Reading an antibody interface, one design at a time

The target is a bacterial protein containing a group II intron maturase-specific domain, shown here perhaps only in part: MTGSSLADLAREINPIVRGWIGYYGRFYPSELVKSLKRINHYLMRWAMQKYKRLRRRRMRAWDGLGKAARLYPGLFAHWKLVRP

The starting binder is an antibody Fv: VH: QVQLKQSGPGLVQPSQSLSITCTVSGFSLTSYAVHWVRQSPGKGLEWLGVIDDRGIKAYNTPFTSRLSINKDNSKSQVFFKMNSLQSNDTAIYYCARLPSGLYSEGGYWGQGTLVTVSA VL: DILLTQSPVILSVSPGERVSFSCRASQSVLTFLHWYQQRTNGSPRLLIKYADTLDDGIPSRFSGSGSGTDFTLSINSVESEDIADYYCQQSAKLPYTFGAGTKLELK

Structure prediction before any mutation:
Amino acid sequence: MTGSSLADLAREINPIVRGWIGYYGRFYPSELVKSLKRINHYLMRWAMQKYKRLRRRRMRAWDGLGKAARLYPGLFAHWKLVRP
Amino acid sequence: QVQLKQSGPGLVQPSQSLSITCTVSGFSLTSYAVHWVRQSPGKGLEWLGVIDDRGIKAYNTPFTSRLSINKDNSKSQVFFKMNSLQSNDTAIYYCARLPSGLYSEGGYWGQGTLVTVSA
Amino acid sequence: DILLTQSPVILSVSPGERVSFSCRASQSVLTFLHWYQQRTNGSPRLLIKYADTLDDGIPSRFSGSGSGTDFTLSINSVESEDIADYYCQQSAKLPYTFGAGTKLELK
Repeated sequence: MTGSSLADLAREINPIVRGWIGYYGRFYPSELVKSLKRINHYLMRWAMQKYKRLRRRRMRAWDGLGKAARLYPGLFAHWKLVRP
Repeated sequence: QVQLKQSGPGLVQPSQSLSITCTVSGFSLTSYAVHWVRQSPGKGLEWLGVIDDRGIKAYNTPFTSRLSINKDNSKSQVFFKMNSLQSNDTAIYYCARLPSGLYSEGGYWGQGTLVTVSA
Repeated sequence: DILLTQSPVILSVSPGERVSFSCRASQSVLTFLHWYQQRTNGSPRLLIKYADTLDDGIPSRFSGSGSGTDFTLSINSVESEDIADYYCQQSAKLPYTFGAGTKLELK
């Protein structure tokens, strides 16, 4: 099921991402922000591969990911800092 | 009201150690990092190091062999010690809360300690 | 280390004029760039944090802009109390670095 798969992914990566925010956010915030933006690109590509309707449709995948982040800003630990 | 007050000797003998105590009020050392910065005519403003809320330290590379920063949270004091001073270490030394991280409140500086190292 | 280059070295203006200070970083600091004022015999005073945000108690005639490598501090109408040195500082990564400063003086 599509929604549970995204939530499962968030559960897997959030502890790692929270660790990065805690370790790098104090004194290396620019490197942290760059890395968090890459996670959003990974999520966009993951959605394009996961969902048949989004294959070869980068803009729709971005729009869908952005809508999810606006509706559920706490789903991924980094979305309060860097939203798609 | 946030304040950082510096004490310690203003004049230092050549080749000796410099010790400065920064006493803070209006905030807890368990919640904020304290940075050390010096200002000299030759090099301007120069970041020296930091001790963070957890007690983790980082030093600017040229100073790693002779700089020690410690703190006592219960006394609200941060201790700066630099060994083997030379004439080019003459500067005003500050303790400060600087803007850091993604959302930090900062911008509070001590009054400065003028350190003169005679040749 | 990230080098911050400030220009010009000296700004000479009349009261009421608009003035701008430049700070360029040798690599991107995103928005982790801050501006300080230092009057003679004083400690640095934070004016602008995170490129464009006024610190508490700073007059609204001060403003900041920029991101990445090019940053500007502006005073829209200079007052005599604004005579000071102005510095930029990056907090993008350790070691933190400062620009060499721009001196503001009145004609």

Numbering runs sequentially along each chain. Binder residues carry VH or VL, and unprefixed residues belong to the target. All structures and outcomes here are computed, so treat them as plausible predictions that no measurement has checked.

The site centers on the loop R26, F27 and Y28, with helical residues P29, S30, V33 and L81 nearby. Initially, VH grips R26 and F27 and reaches P29 and L81, while VL covers F27 through S30, plus V33. Each design is compared with the parent, the best design so far.

Problem: What does VH D52E/Y103T do to the starting design?

Solution: It is predicted to bind more weakly. In CDR-H2, VH D52 forms a salt bridge with R26 and rests against F27, whereas VH Y103 in CDR-H3 only grazes L81. Glutamate keeps the charge but adds length, which might disturb that fit. The variant has no reliable modelled pose, so the cause is uncertain.

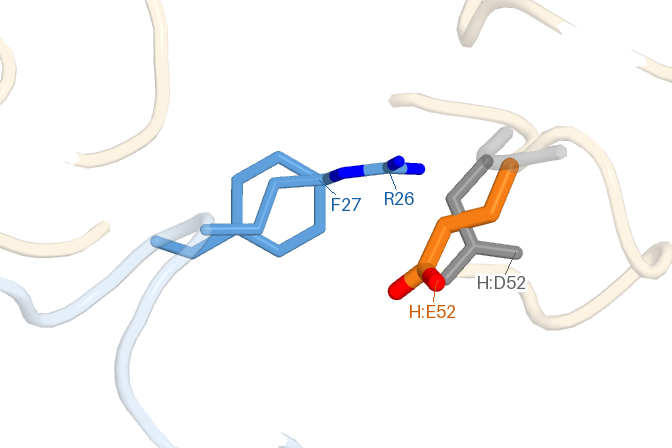
VH D52E beside R26 and F27, with the old side chain gray, the new one orange and target residues blue. Throughout, dashed lines are the polar contacts of just the one model drawn; the text counts only contacts that most of the models share.

Problem: How does VH R54S/Y103L compare?

Solution: It is predicted to be neutral, and the parent stays. VH R54 lies against R26 despite their shared positive charge. Serine gives up both contact and repulsion, which may cancel. Leucine at VH 103 makes no lasting contact, suggesting that the tyrosine contributes little.

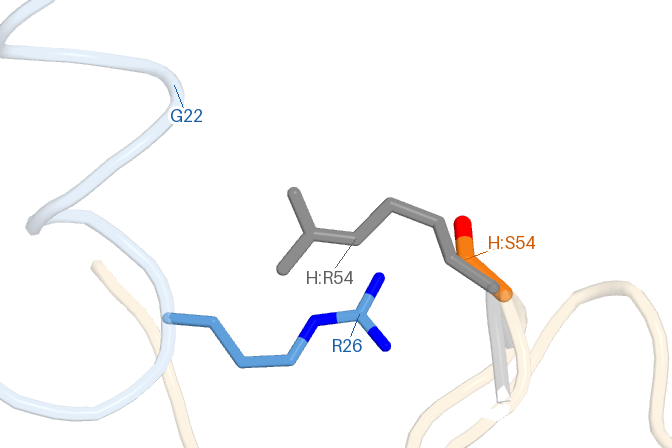
VH R54S with G22 and R26.

Problem: What follows from VH R54V with VL L94W?

Solution: The modelled interaction gets much weaker. VL L94 in CDR-L3 nestles against F27 and Y28 and makes a backbone hydrogen bond with F27. No trustworthy pose emerges. Since VH 54 tolerated serine, a bulky tryptophan crowding the loop is the likelier cause, though valine is not cleared.

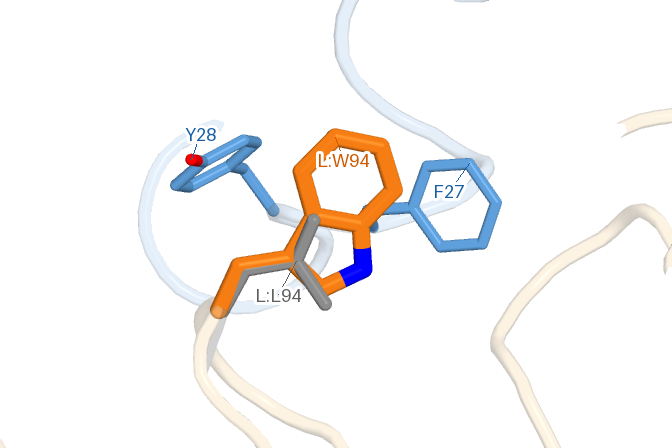
VL L94W overlaid on the parent's pose, with F27 and Y28.

Problem: What about VH Y103Q with VL A92Y?

Solution: This is computed to be unfavorable. The backbone of VL A92 hydrogen-bonds to S30, and a large ring may be hard to fit so close to the target. With the pose uncertain and VH 103 also changed, that remains an inference.

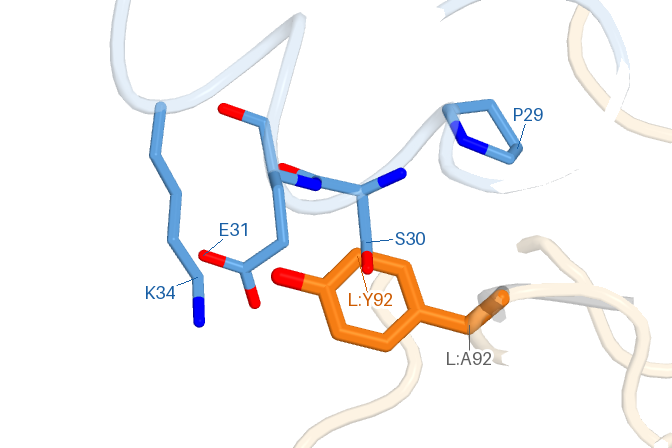
VL A92Y superimposed on the parent's pose, with P29, S30, E31 and K34.

Problem: How does VH V50T/D52I/L102I with VL F32I fare?

Solution: It is predicted to bind far more weakly and cannot be placed confidently. Threonine brings polarity to the VH V50 contact with F27, and VH D52I removes a charge partner of R26. The other isoleucines reshape nonpolar contacts, those of VH L102 with P29 and L81 and of VL F32 with P29, S30 and V33. Any could contribute.

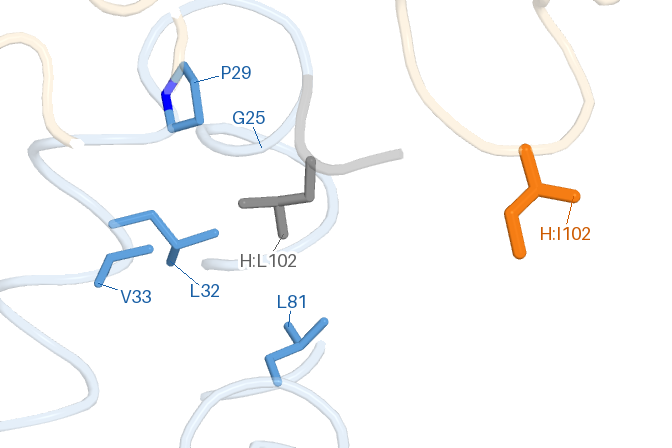
VH L102I overlaid on the parent's pose, with G25, P29, L32, V33 and L81.

Problem: What is the effect of VL L30A/L94I?

Solution: It is predicted to be deleterious, with no dependable pose. Alanine probably cannot cover S30 and V33 as VL L30 in CDR-L1 does. Isoleucine branches nearer the backbone than VL L94 and may fit F27 and Y28 less well.

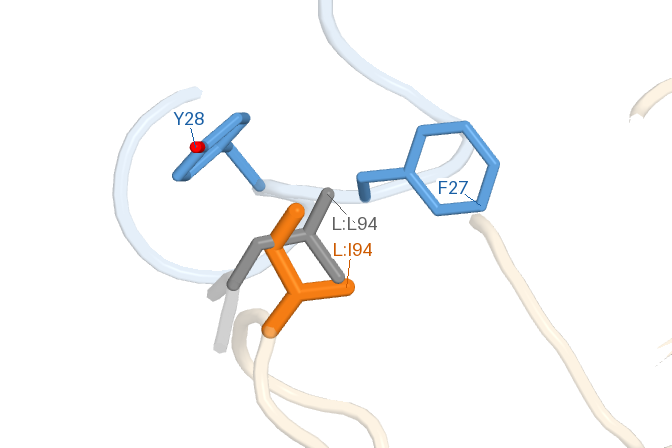
VL L94I with F27 and Y28.

Problem: What happens with VH A58H/S100T?

Solution: The design is predicted to bind more tightly and becomes the parent. Histidine at VH 58 reaches F27, where alanine had no lasting contact. Threonine adds a methyl group at VH 100, turning a glancing touch into packing against R26 and F27. Both plausibly help enclose the loop.

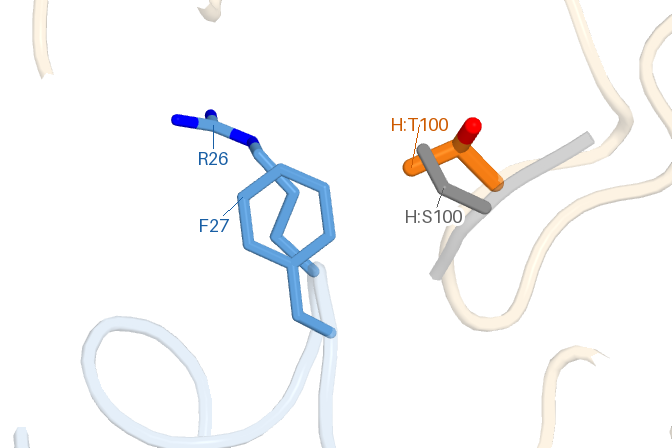
VH S100T with R26 and F27.

Problem: How does VH D53A/L102Y with VL L30P/Y96I compare?

Solution: It is computed to be strongly unfavorable. VH D53 loses the charge behind its salt bridge with R26, and VH 102 brings a hydroxyl toward nonpolar P29, L32 and L81. Proline may distort CDR-L1, while VL 96 loses a ring that brushed R26 and F27. Without a credible pose, these effects cannot be separated.

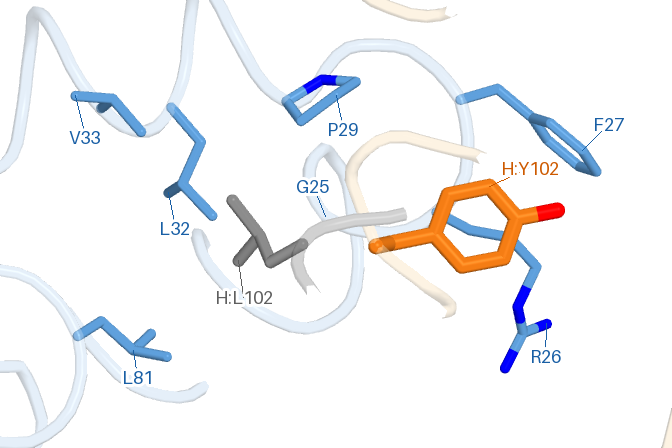
VH L102Y laid over the parent's pose, with G25, R26, F27, P29, L32, V33 and L81.

Problem: What do VH A33S and VL K93R do together?

Solution: They are predicted to be beneficial, and both carry forward. Serine in CDR-H1 just reaches F27, and arginine lies against Y28 as lysine did, while VH L102 loses contact with L32. Arginine's flat end can suit an aromatic ring, but the contacts do not clearly explain the gain.

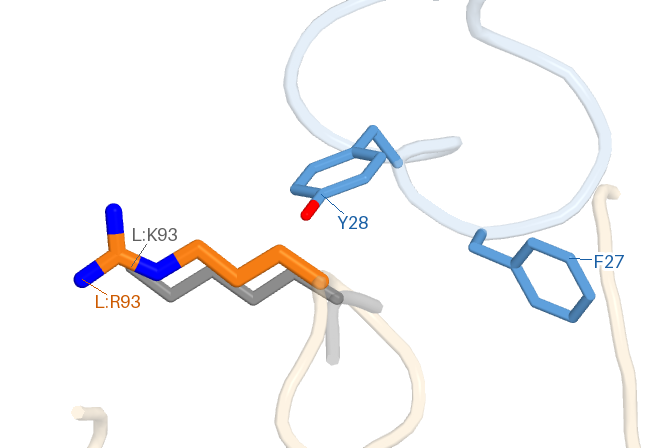
VL K93R with F27 and Y28.

Problem: Where does VH H58D/G101K lead?

Solution: The modelled interaction gets much weaker, and no convincing pose remains. Aspartate replaces a ring touching F27 with a charge. VH G101 makes a backbone hydrogen bond with R26, so lysine could bring both crowding and repulsion there.

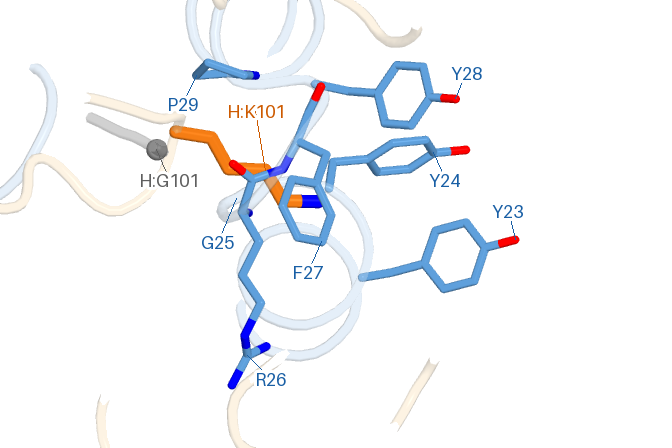
VH G101K overlaid on the parent's pose, with target residues Y23 through P29.

Problem: What comes of VH K57T/L102F?

Solution: Predicted binding is about unchanged, so the parent stays. VH 57 has no lasting target contact either way. Phenylalanine at VH 102 keeps P29 and L81 and adds L32 and V33, yet this broader coverage brings no net gain here.

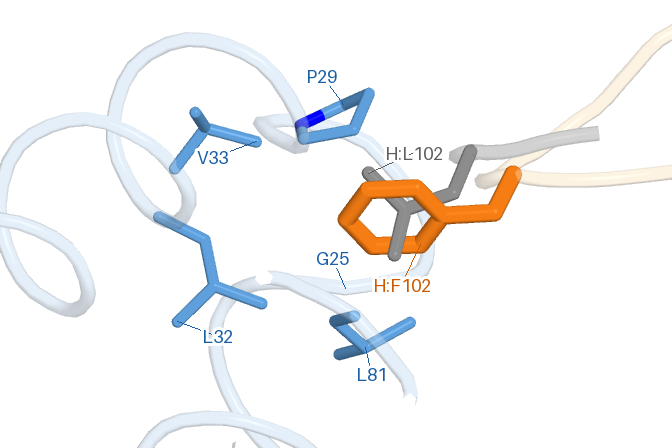
VH L102F with G25, P29, L32, V33 and L81.

Problem: What if VH K57T/L102F is joined by VL D52T/Y96F?

Solution: This is predicted to bind more tightly, and all four replacements enter the parent. VH F102 covers the same patch as in the previous design, so the VL pair appears to make the difference, perhaps together with the VH changes. VL 52 in CDR-L2 has no steady contact, and VL F96 brushes F27 but no longer R26. Losing a hydroxyl beside F27 might help, though the contacts leave this open.

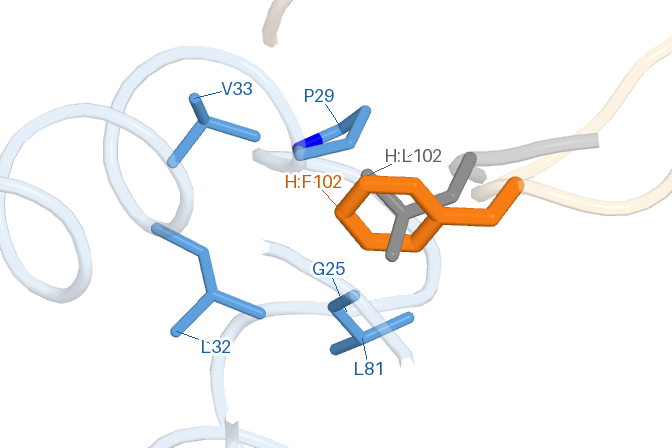
VH L102F in this design, with G25, P29, L32, V33 and L81.

Problem: How does VH S33A/H58Y fare?

Solution: It is computed to be unfavorable. Alanine still grazes F27, and tyrosine meets it as histidine did. Elsewhere, VH F102 gains G25 and VH R54 stops resting against R26. These small shifts offer no clear explanation.

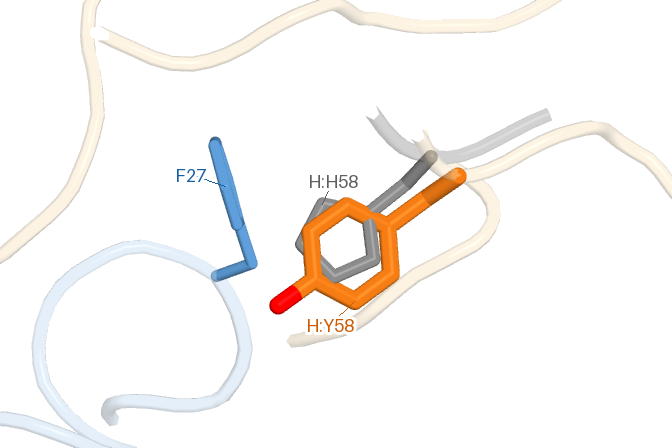
VH H58Y with F27.

Problem: What results from VH S33E/D52E with VL A92S/R93T?

Solution: The design is predicted to bind more weakly. Both glutamates form salt bridges with R26, where this parent's VH D52 only makes packing contacts, and VH R54 loses touch with R26. VL S92 hydrogen-bonds to S30, but the backbone bonds are lost. VL T93 keeps Y28 while giving up the salt bridge that arginine makes with E31 in this parent. The losses may outweigh the new charge pairs.

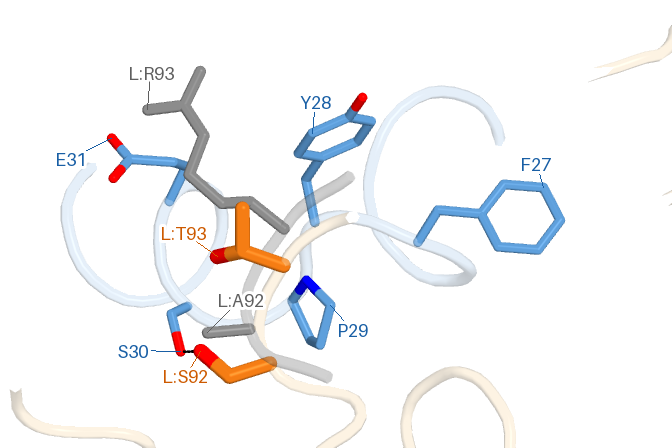
VL A92S/R93T with F27, Y28, P29, S30 and E31.

Problem: What does VH P99L/Y103E do?

Solution: The modelled interaction gets stronger, and this becomes the parent. Neither position holds a steady target contact before or after, but VH F102 now reaches G25. An indirect adjustment of CDR-H3 is possible, and neither replacement can be credited alone.

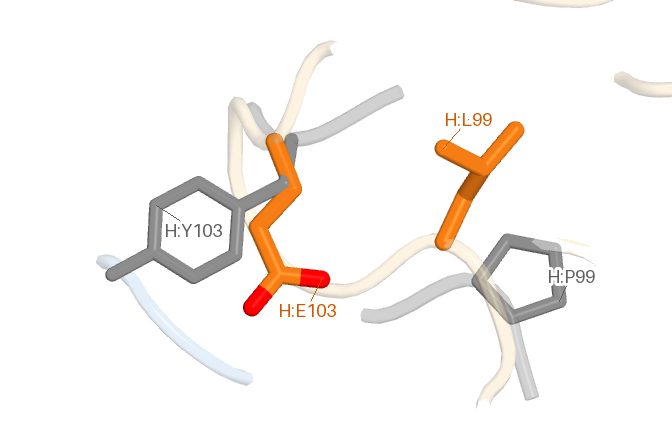
VH P99L/Y103E, with no target residue near enough to draw.

Problem: How does VH S33E/H35L/F102Y with VL S91V compare?

Solution: It is predicted to be strongly deleterious. VH E33 forms a salt bridge with R26, but VH D52 and VH R54 lose their packing there. Leucine drops the VH H35 contact with F27, although VL F96 moves closer to that ring. VH Y102 hydrogen-bonds to the P29 backbone and loses G25, while VL 91 still just brushes P29. Again, new polar bonds seem unable to offset a disturbed fit.

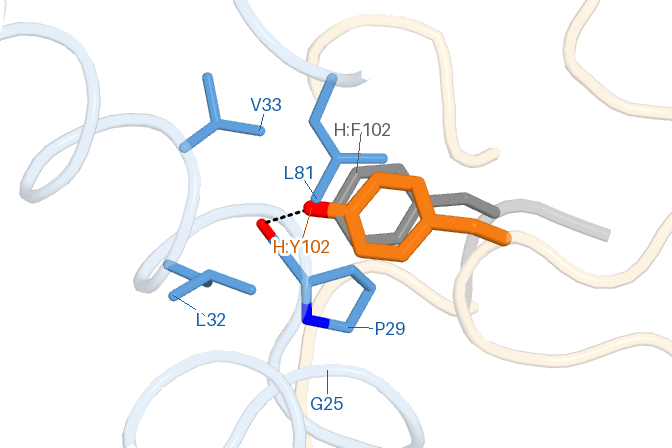
VH F102Y with G25, P29, L32, V33 and L81.

The best design carries VH A33S/K57T/A58H/P99L/S100T/L102F/Y103E and VL D52T/K93R/Y96F. It has a confident modelled interface and is predicted to bind far more tightly than the start.

Its sequence is: VH: QVQLKQSGPGLVQPSQSLSITCTVSGFSLTSYSVHWVRQSPGKGLEWLGVIDDRGITHYNTPFTSRLSINKDNSKSQVFFKMNSLQSNDTAIYYCARLLTGFESEGGYWGQGTLVTVSA VL: DILLTQSPVILSVSPGERVSFSCRASQSVLTFLHWYQQRTNGSPRLLIKYATTLDDGIPSRFSGSGSGTDFTLSINSVESEDIADYYCQQSARLPFTFGAGTKLELK

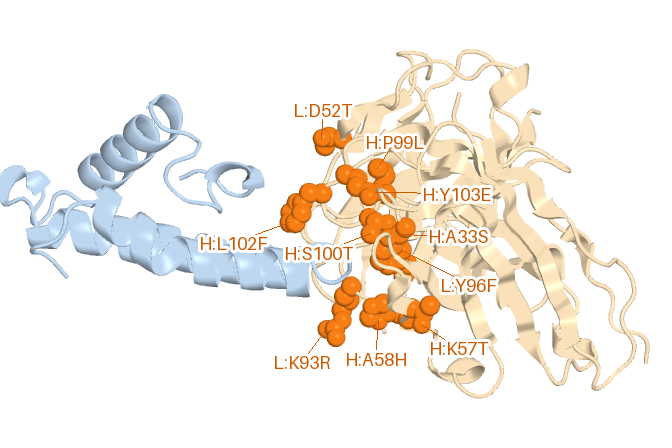
The final complex, with the target pale blue, the binder pale orange and side chains that differ from the start as orange spheres.

The predictions favor a snug enclosure of R26 and F27. F27 is surrounded by the rings and compact side chains of VH H35, VH V50, VH H58, VH T100 and VL L94. R26 is met by acidic VH D52 and VH D53 and by the backbone of VH G101. Nonpolar VH F102, VL L30 and VL F32 cover the helical patch around P29 and V33, while VL R93 lies against Y28 and small VL A92 offers its backbone to S30.

They disfavor designs with added bulk at VH 101, VL 92 or VL 94, tyrosine at VH 102, glutamate at VH 33 or VH 52, or the loss of an acid beside R26. Because replacements always came in groups, these warnings apply most firmly to the combinations tried.